# Mutating a nanobody against AP endonuclease

The target is AP endonuclease: MKINGVELEDLDIYDLEVAERYEKALENLTGIEEKVANKKNSESIRIMCNAVFNIFNTMFGEGTDKKVFGKKVNLLTCMSAIDELVEKTNEKKKEINKFTSKYSPNRAQKRVQKHTK

The starting nanobody, numbered sequentially, is: QVQLVESGGGVVQPGRSLRLSCAASGFIYFIISMGWYRQAPGKQRELVASISPPYGHTNYADSVKGRFTISRDNSKNTMYLQMNSLKPEDTAVYYCATTKIVWPEYKTYWGQGTQVTVSS

Predicted complex (target, then binder):
Amino acid sequence: MKINGVELEDLDIYDLEVAERYEKALENLTGIEEKVANKKNSESIRIMCNAVFNIFNTMFGEGTDKKVFGKKVNLLTCMSAIDELVEKTNEKKKEINKFTSKYSPNRAQKRVQKHTK
Amino acid sequence: QVQLVESGGGVVQPGRSLRLSCAASGFIYFIISMGWYRQAPGKQRELVASISPPYGHTNYADSVKGRFTISRDNSKNTMYLQMNSLKPEDTAVYYCATTKIVWPEYKTYWGQGTQVTVSS
């Protein structure tokens, strides 16, 4: 997959080891709201970007943050990169959902749910 | 978590104006979209206007272009919808919404809604 113009390995989101990396990556967001509360804007940028760096390193291996972001600590770049990662991960979910919905008796109800998202 | 509180709804005559406000509190980082949606009775909820927080890009439904203006005050974590030249067709419950990254997914947060009624 390509993130911020950098080629990274594709993730099998239904693989156990990848699922365990997702759970570990979530820990980087634990308490993050409290950590940035009452902080200066610059400190909040640092905290948020470090969380994104750690997510990439947890998902793809140590040093991935340097490959993707270089020396820059930029909130917009970090948000864009994590957004791309979520989008590509959700593409895999959509592929599986299309497969399972083929056998679902409730296809009409999915039209309504799709509209409200 | 993000909490959204709308205000500024009411009953007005056609041709008048209203300004809706959406106060956001809680965790405001990783927000990729903010917007106003509306739902009239018996109709599906529709996008009225949206803003992309980092870049300020705006988008409007065709039915409101030139009449409605979305804006954001980052210092107050508040989003506004200025509604001018109101028509009876604008009558609906207006919802503020934000979509943010909650790794590994997107999550959309909704306000409780504010009623706008445009009638003679």

All structures and binding outcomes here are computed rather than measured.

## Step 1: F27R and Y106I

Problem: Do F27R and Y106I reduce the binder's predicted affinity?

Solution: Yes, they reduce it. The binder's Phe27, in CDR1, rests against target Ile32, Glu33, Val36 and Met48, while its Tyr106, in CDR3, hydrogen-bonds to target Asp83. The variant has no reliable pose, but arginine probably suits that greasy patch poorly, and isoleucine lacks tyrosine's hydroxyl. The start remains the working design.

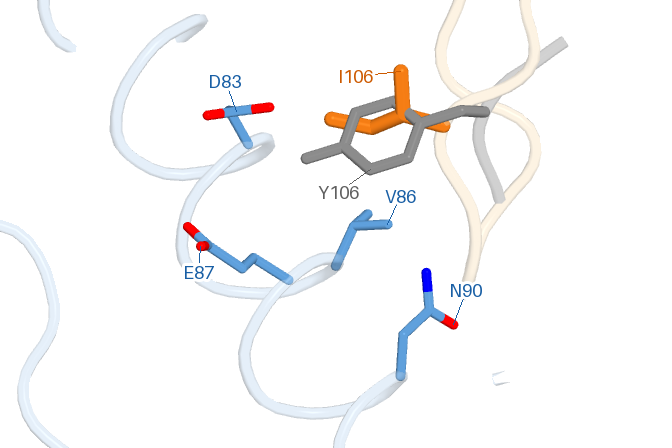
Y106I near target Asp83, Val86 and Glu87, with the old side chain gray, the new orange and target residues blue. Here and below, any dashes link polar atoms that lie close in one sampled model; the text follows the consensus of the predictions, so the two can differ.

## Step 2: F30R and P104A

Problem: Are F30R and P104A bad news for binding?

Solution: Yes, predicted binding suffers. CDR1's Phe30 nestles among target Met48, Val52, Met79 and Ile82, whereas CDR3's Pro104 only grazes the target. Burying a charge is a plausible cost, though the variant cannot be placed confidently.

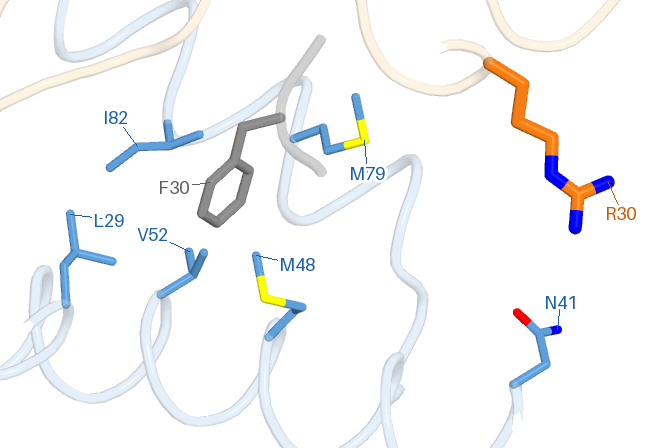
F30R, overlaid on the earlier pose, near target Met48, Val52, Met79 and Ile82.

## Step 3: F27N and F30Y

Problem: How do F27N and F30Y affect binding strength?

Solution: Predicted strength decreases. Both mutations bring polar groups to CDR1 positions facing largely hydrophobic surface around target Met48. That mismatch may be responsible, but the new pose is uncertain.

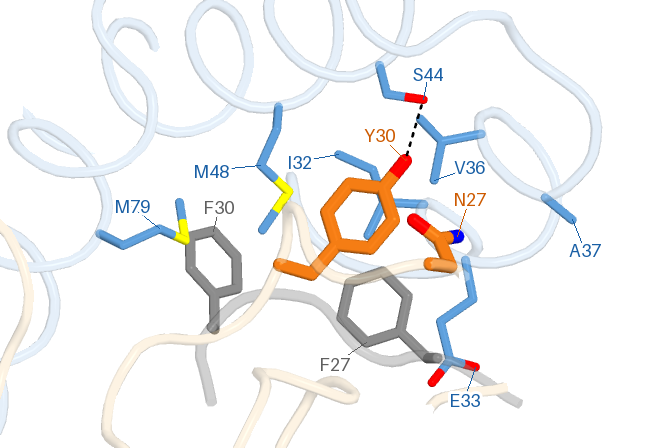
F27N and F30Y near target Ile32, Val36, Met48 and Met79.

## Step 4: P54F and T99Q

Problem: Quick check on P54F and T99Q: gain, loss, or wash?

Solution: A large predicted gain, and both join the working design. In CDR2, Pro54 only brushes target Leu76 and Met79; the larger Phe54 settles against both, plausibly burying more hydrophobic surface. Binder Phe30 loses target Val52. CDR3's position 99 makes no steady contact before or after, but an indirect contribution remains possible.

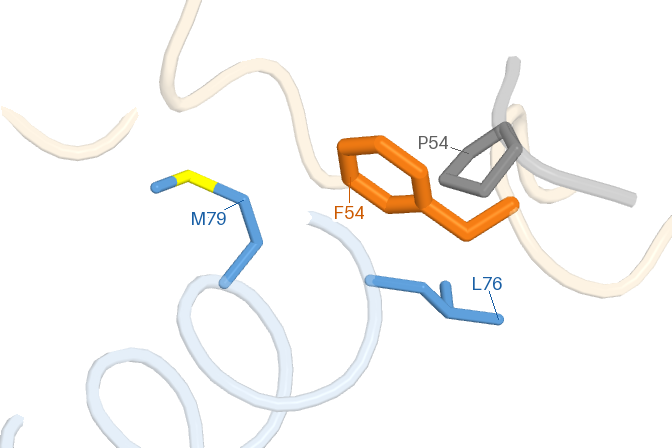
P54F beside target Leu76 and Met79.

## Step 5: Y29P and Y106R

Problem: Do Y29P and Y106R lower predicted affinity?

Solution: Yes, sharply. Binder Arg106 forms salt bridges with target Asp83 and Glu87 but gives up tyrosine's packing and backbone hydrogen bonds. In CDR1, Pro29 loses tyrosine's contacts with target Val36 and Leu75, and both nearby phenylalanines shed contacts. The new charge pairs apparently cannot compensate.

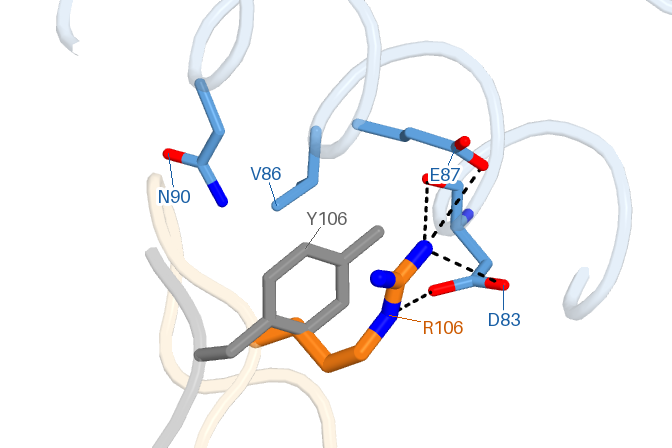
Y106R near target Asp83, Val86 and Glu87.

## Step 6: I32R and E105D

Problem: Do the binder mutations I32R and E105D spell trouble?

Solution: No, predicted binding rises, and both are kept. CDR1's Arg32 preserves isoleucine's contact with target Asp83 and adds salt bridges to target Asp83 and Glu87. CDR3's shorter Asp105 retains the salt bridge to target Lys93 and gains a hydrogen bond to target Asn90. Either addition could explain the improvement.

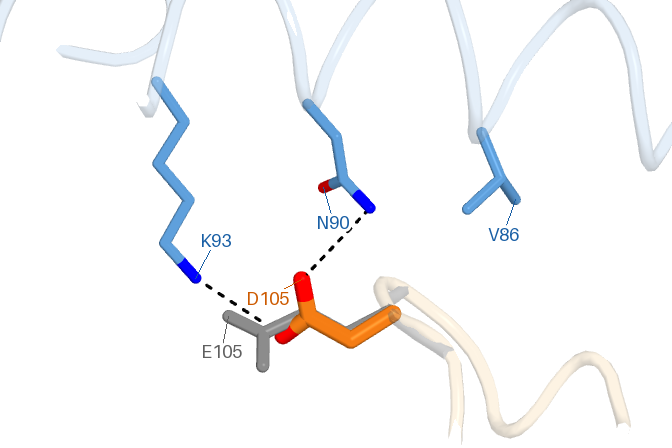
E105D near target Val86, Asn90 and Lys93.

## Step 7: H57T and D105E

Problem: What do H57T and D105E do to binding strength?

Solution: Modelled strength falls steeply. Binder Glu105 merely skims target Val86, without aspartate's bonds to target Asn90 and Lys93. CDR2's position 57 has no steady contact either way, yet nearby Tyr55 loses its hydrogen bond to target Ser80, so both mutations may matter.

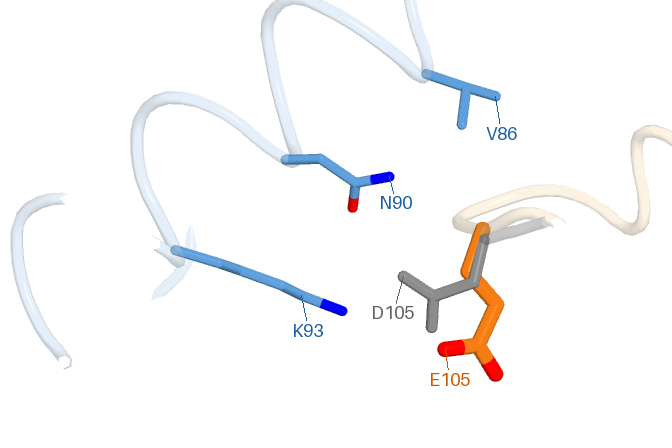
D105E near target Val86, Asn90 and Lys93.

## Step 8: Q99T and D105E

Problem: Are Q99T and D105E a gain, a loss, or a wash?

Solution: A large predicted loss. Restoring these starting residues leaves no dependable pose. Binder Asp105's bonds are at stake, and Gln99, which has no steady target contact, might support CDR3's shape. The contacts cannot settle this.

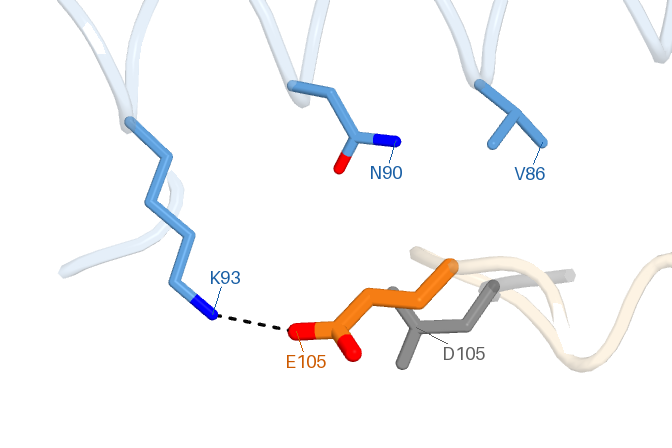
D105E beside target Val86, Asn90 and Lys93.

## Step 9: F54Y and W103G

Problem: Do F54Y and W103G reduce computed affinity?

Solution: Yes, they reduce it. CDR3's Trp103 fills a hydrophobic pocket between helices, including target Leu26, Ile55, Met59 and Leu85, and hydrogen-bonds to the backbone of target Tyr22. Glycine hardly reaches the target, and the pose shifts. Binder Tyr54 keeps phenylalanine's contacts, making the emptied pocket the likelier cause.

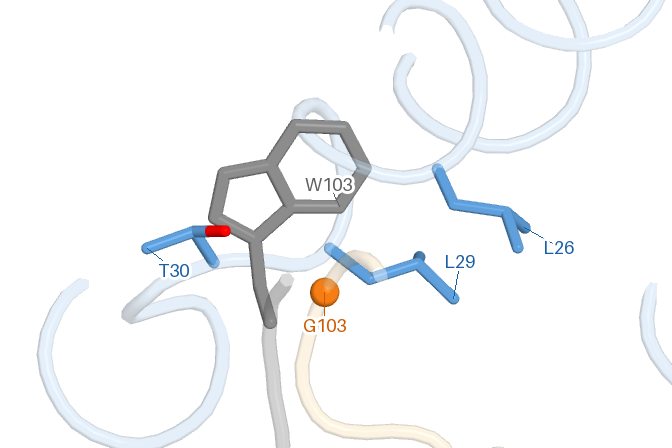
W103G, with the old binder overlaid on the new pose, near target Leu26, Leu29 and Thr30.

## Step 10: F27I and F30I

Problem: Are F27I and F30I bad news for binding?

Solution: Yes, predicted binding suffers badly, and no trustworthy pose emerges. Isoleucine is hydrophobic too, but smaller and branched. The surface around target Met48 seems to need an aromatic ring's reach or shape at one or both binder positions.

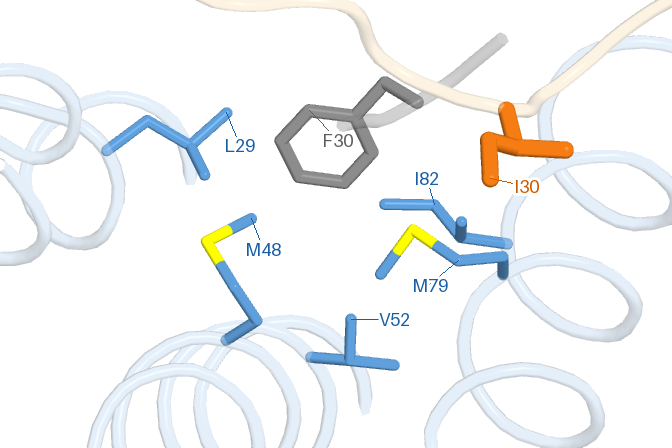
F30I, overlaid on the earlier pose, near target Leu29, Met48, Met79 and Ile82.

## Step 11: F54L and D105H

Problem: What is the impact of F54L and D105H?

Solution: Predicted binding strength drops greatly. Binder His105 loses aspartate's links to target Asn90 and Lys93, as might be expected without the negative charge. The pose shifts, with binder Leu54 leaving target Ser80 and Asp83 for target Val36, Met48 and Leu75.

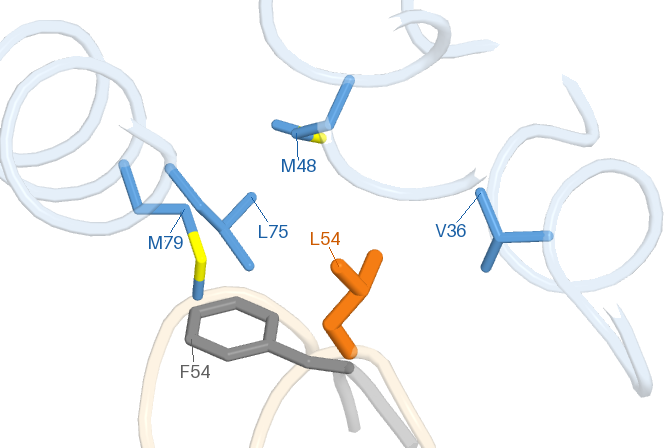
F54L, with the old binder overlaid on the new pose, near target Val36, Met48, Leu75 and Met79.

## Step 12: F27V and F54M

Problem: Quick check on F27V and F54M: gain, loss, or wash?

Solution: A predicted loss. Binder Val27 reaches only target Glu33, missing phenylalanine's hydrophobic partners, and binder Met54 gives up target Ser80. The reduced packing appears to outweigh a new salt bridge between binder Lys100 and target Glu33.

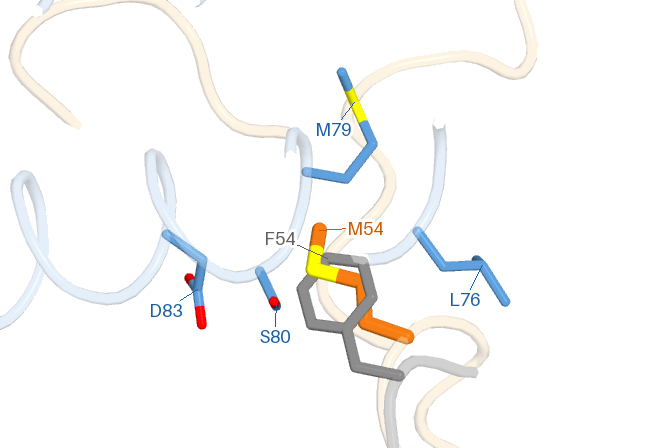
F54M near target Leu76, Met79, Ser80 and Asp83.

## Step 13: Y55N and P104D

Problem: Do Y55N and P104D weaken predicted affinity?

Solution: Yes, greatly. In the working design, Tyr55 hydrogen-bonds to target Ser80 and Pro104 leans on target Tyr22. Asparagine may be too short, while aspartate replaces a rigid, nonpolar ring with a charge. Without a reliable pose, both explanations are tentative.

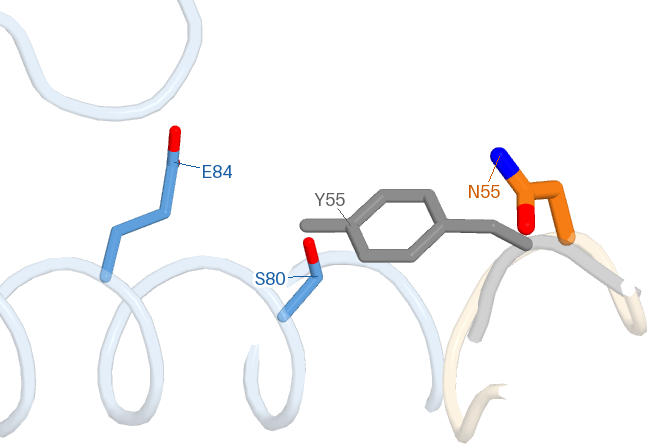
Y55N, overlaid on the earlier pose, near target Ser80 and Glu84.

## Step 14: Y29P and D105E

Problem: Do Y29P and D105E spell trouble for binding?

Solution: Yes, modelled binding suffers heavily. Binder Pro29 trades target Leu75 for target Glu33, and binder Phe27 loses target Ile32 and Glu33, as in step 5. Proline may be distorting CDR1. Binder Glu105 keeps the salt bridge but loses the hydrogen bond to target Asn90.

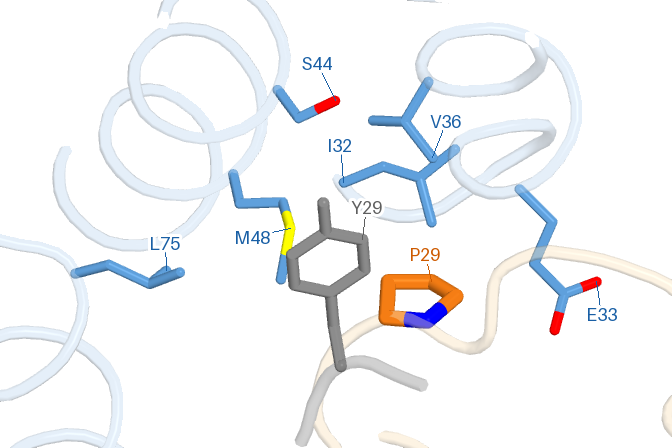
Y29P near target Glu33, Val36, Met48 and Leu75.

## Step 15: Y29M and F54L

Problem: How do Y29M and F54L change binding strength?

Solution: Predicted strength decreases. Binder Tyr29 lies against target Met48 and Leu75, whereas methionine finds no steady partner. The nanobody adopts a different pose, with its Leu54 on that patch, suggesting that the replaced rings help set its orientation.

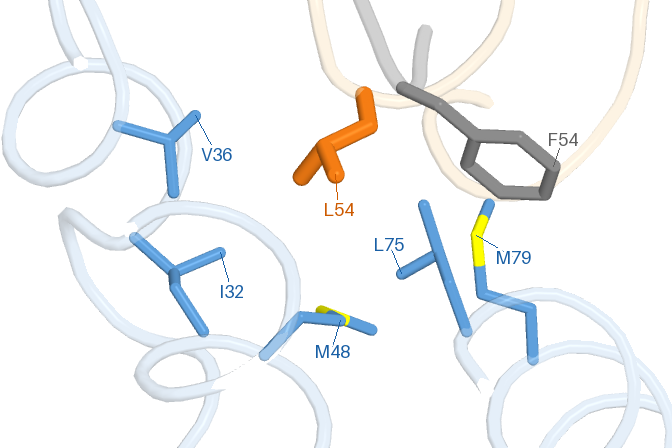
F54L, with the old binder overlaid on the new pose, near target Ile32, Val36, Met48, Leu75 and Met79.

## Step 16: P53I and D105E

Problem: Are P53I and D105E a gain, a loss, or a wash?

Solution: A predicted gain, and both are kept. Binder Glu105 holds the salt bridge to target Lys93 but drops the hydrogen bond to target Asn90, which binder Tyr106 now touches. Binder Tyr55 loses its bond to target Ser80, and CDR2's position 53 has no steady contact either way. Replacing proline might relax the loop, but the contacts do not explain the gain.

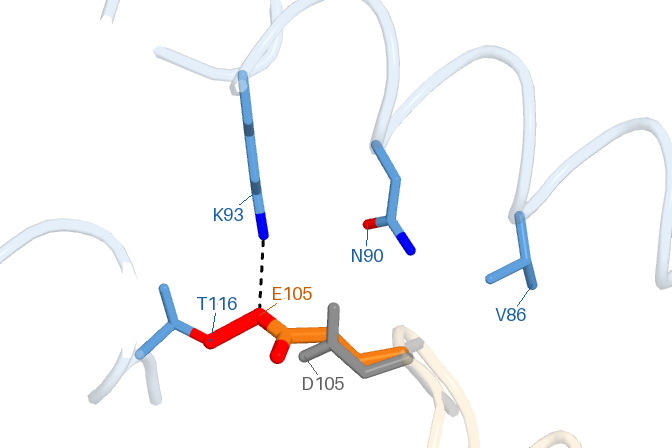
D105E near target Val86, Asn90 and Lys93.

## What this target wants from a binder

The best design comes from step 16. It carries I32R, P53I, P54F and T99Q, and is predicted to bind far better than the start.

Its sequence is: QVQLVESGGGVVQPGRSLRLSCAASGFIYFIRSMGWYRQAPGKQRELVASISIFYGHTNYADSVKGRFTISRDNSKNTMYLQMNSLKPEDTAVYYCATQKIVWPEYKTYWGQGTQVTVSS

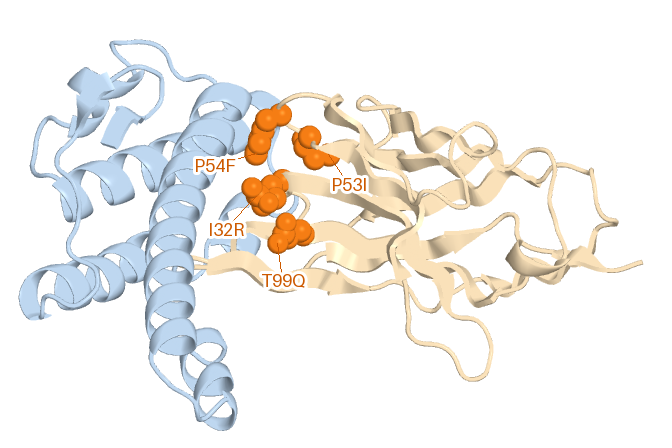
The final complex, with the target pale blue, the binder pale orange and side chains that differ from the start as orange spheres.

The predictions favor aromatic binder residues against the target's hydrophobic helical surfaces: Phe27, Tyr29 and Phe30 around target Met48, Phe54 over target Leu76 and Met79, and Trp103 in its pocket.

They also favor matching polar partners: binder Arg32 and Tyr106 at target Asp83 and Glu87, and an acid at binder position 105 facing target Lys93. Aspartate and glutamate each appear in an improved design, so the preferred length seems to depend on context. Binder Ile53 and Gln99 accompany gains without steady target contacts.

The predictions disfavor charged, polar or smaller replacements for the CDR1 phenylalanines, proline at binder position 29, and losing the rings at binder positions 54, 103 and 106. Replacing the binder's Tyr55 and Pro104 together also fares badly. Because every step pairs two mutations, each single-position preference remains an inference.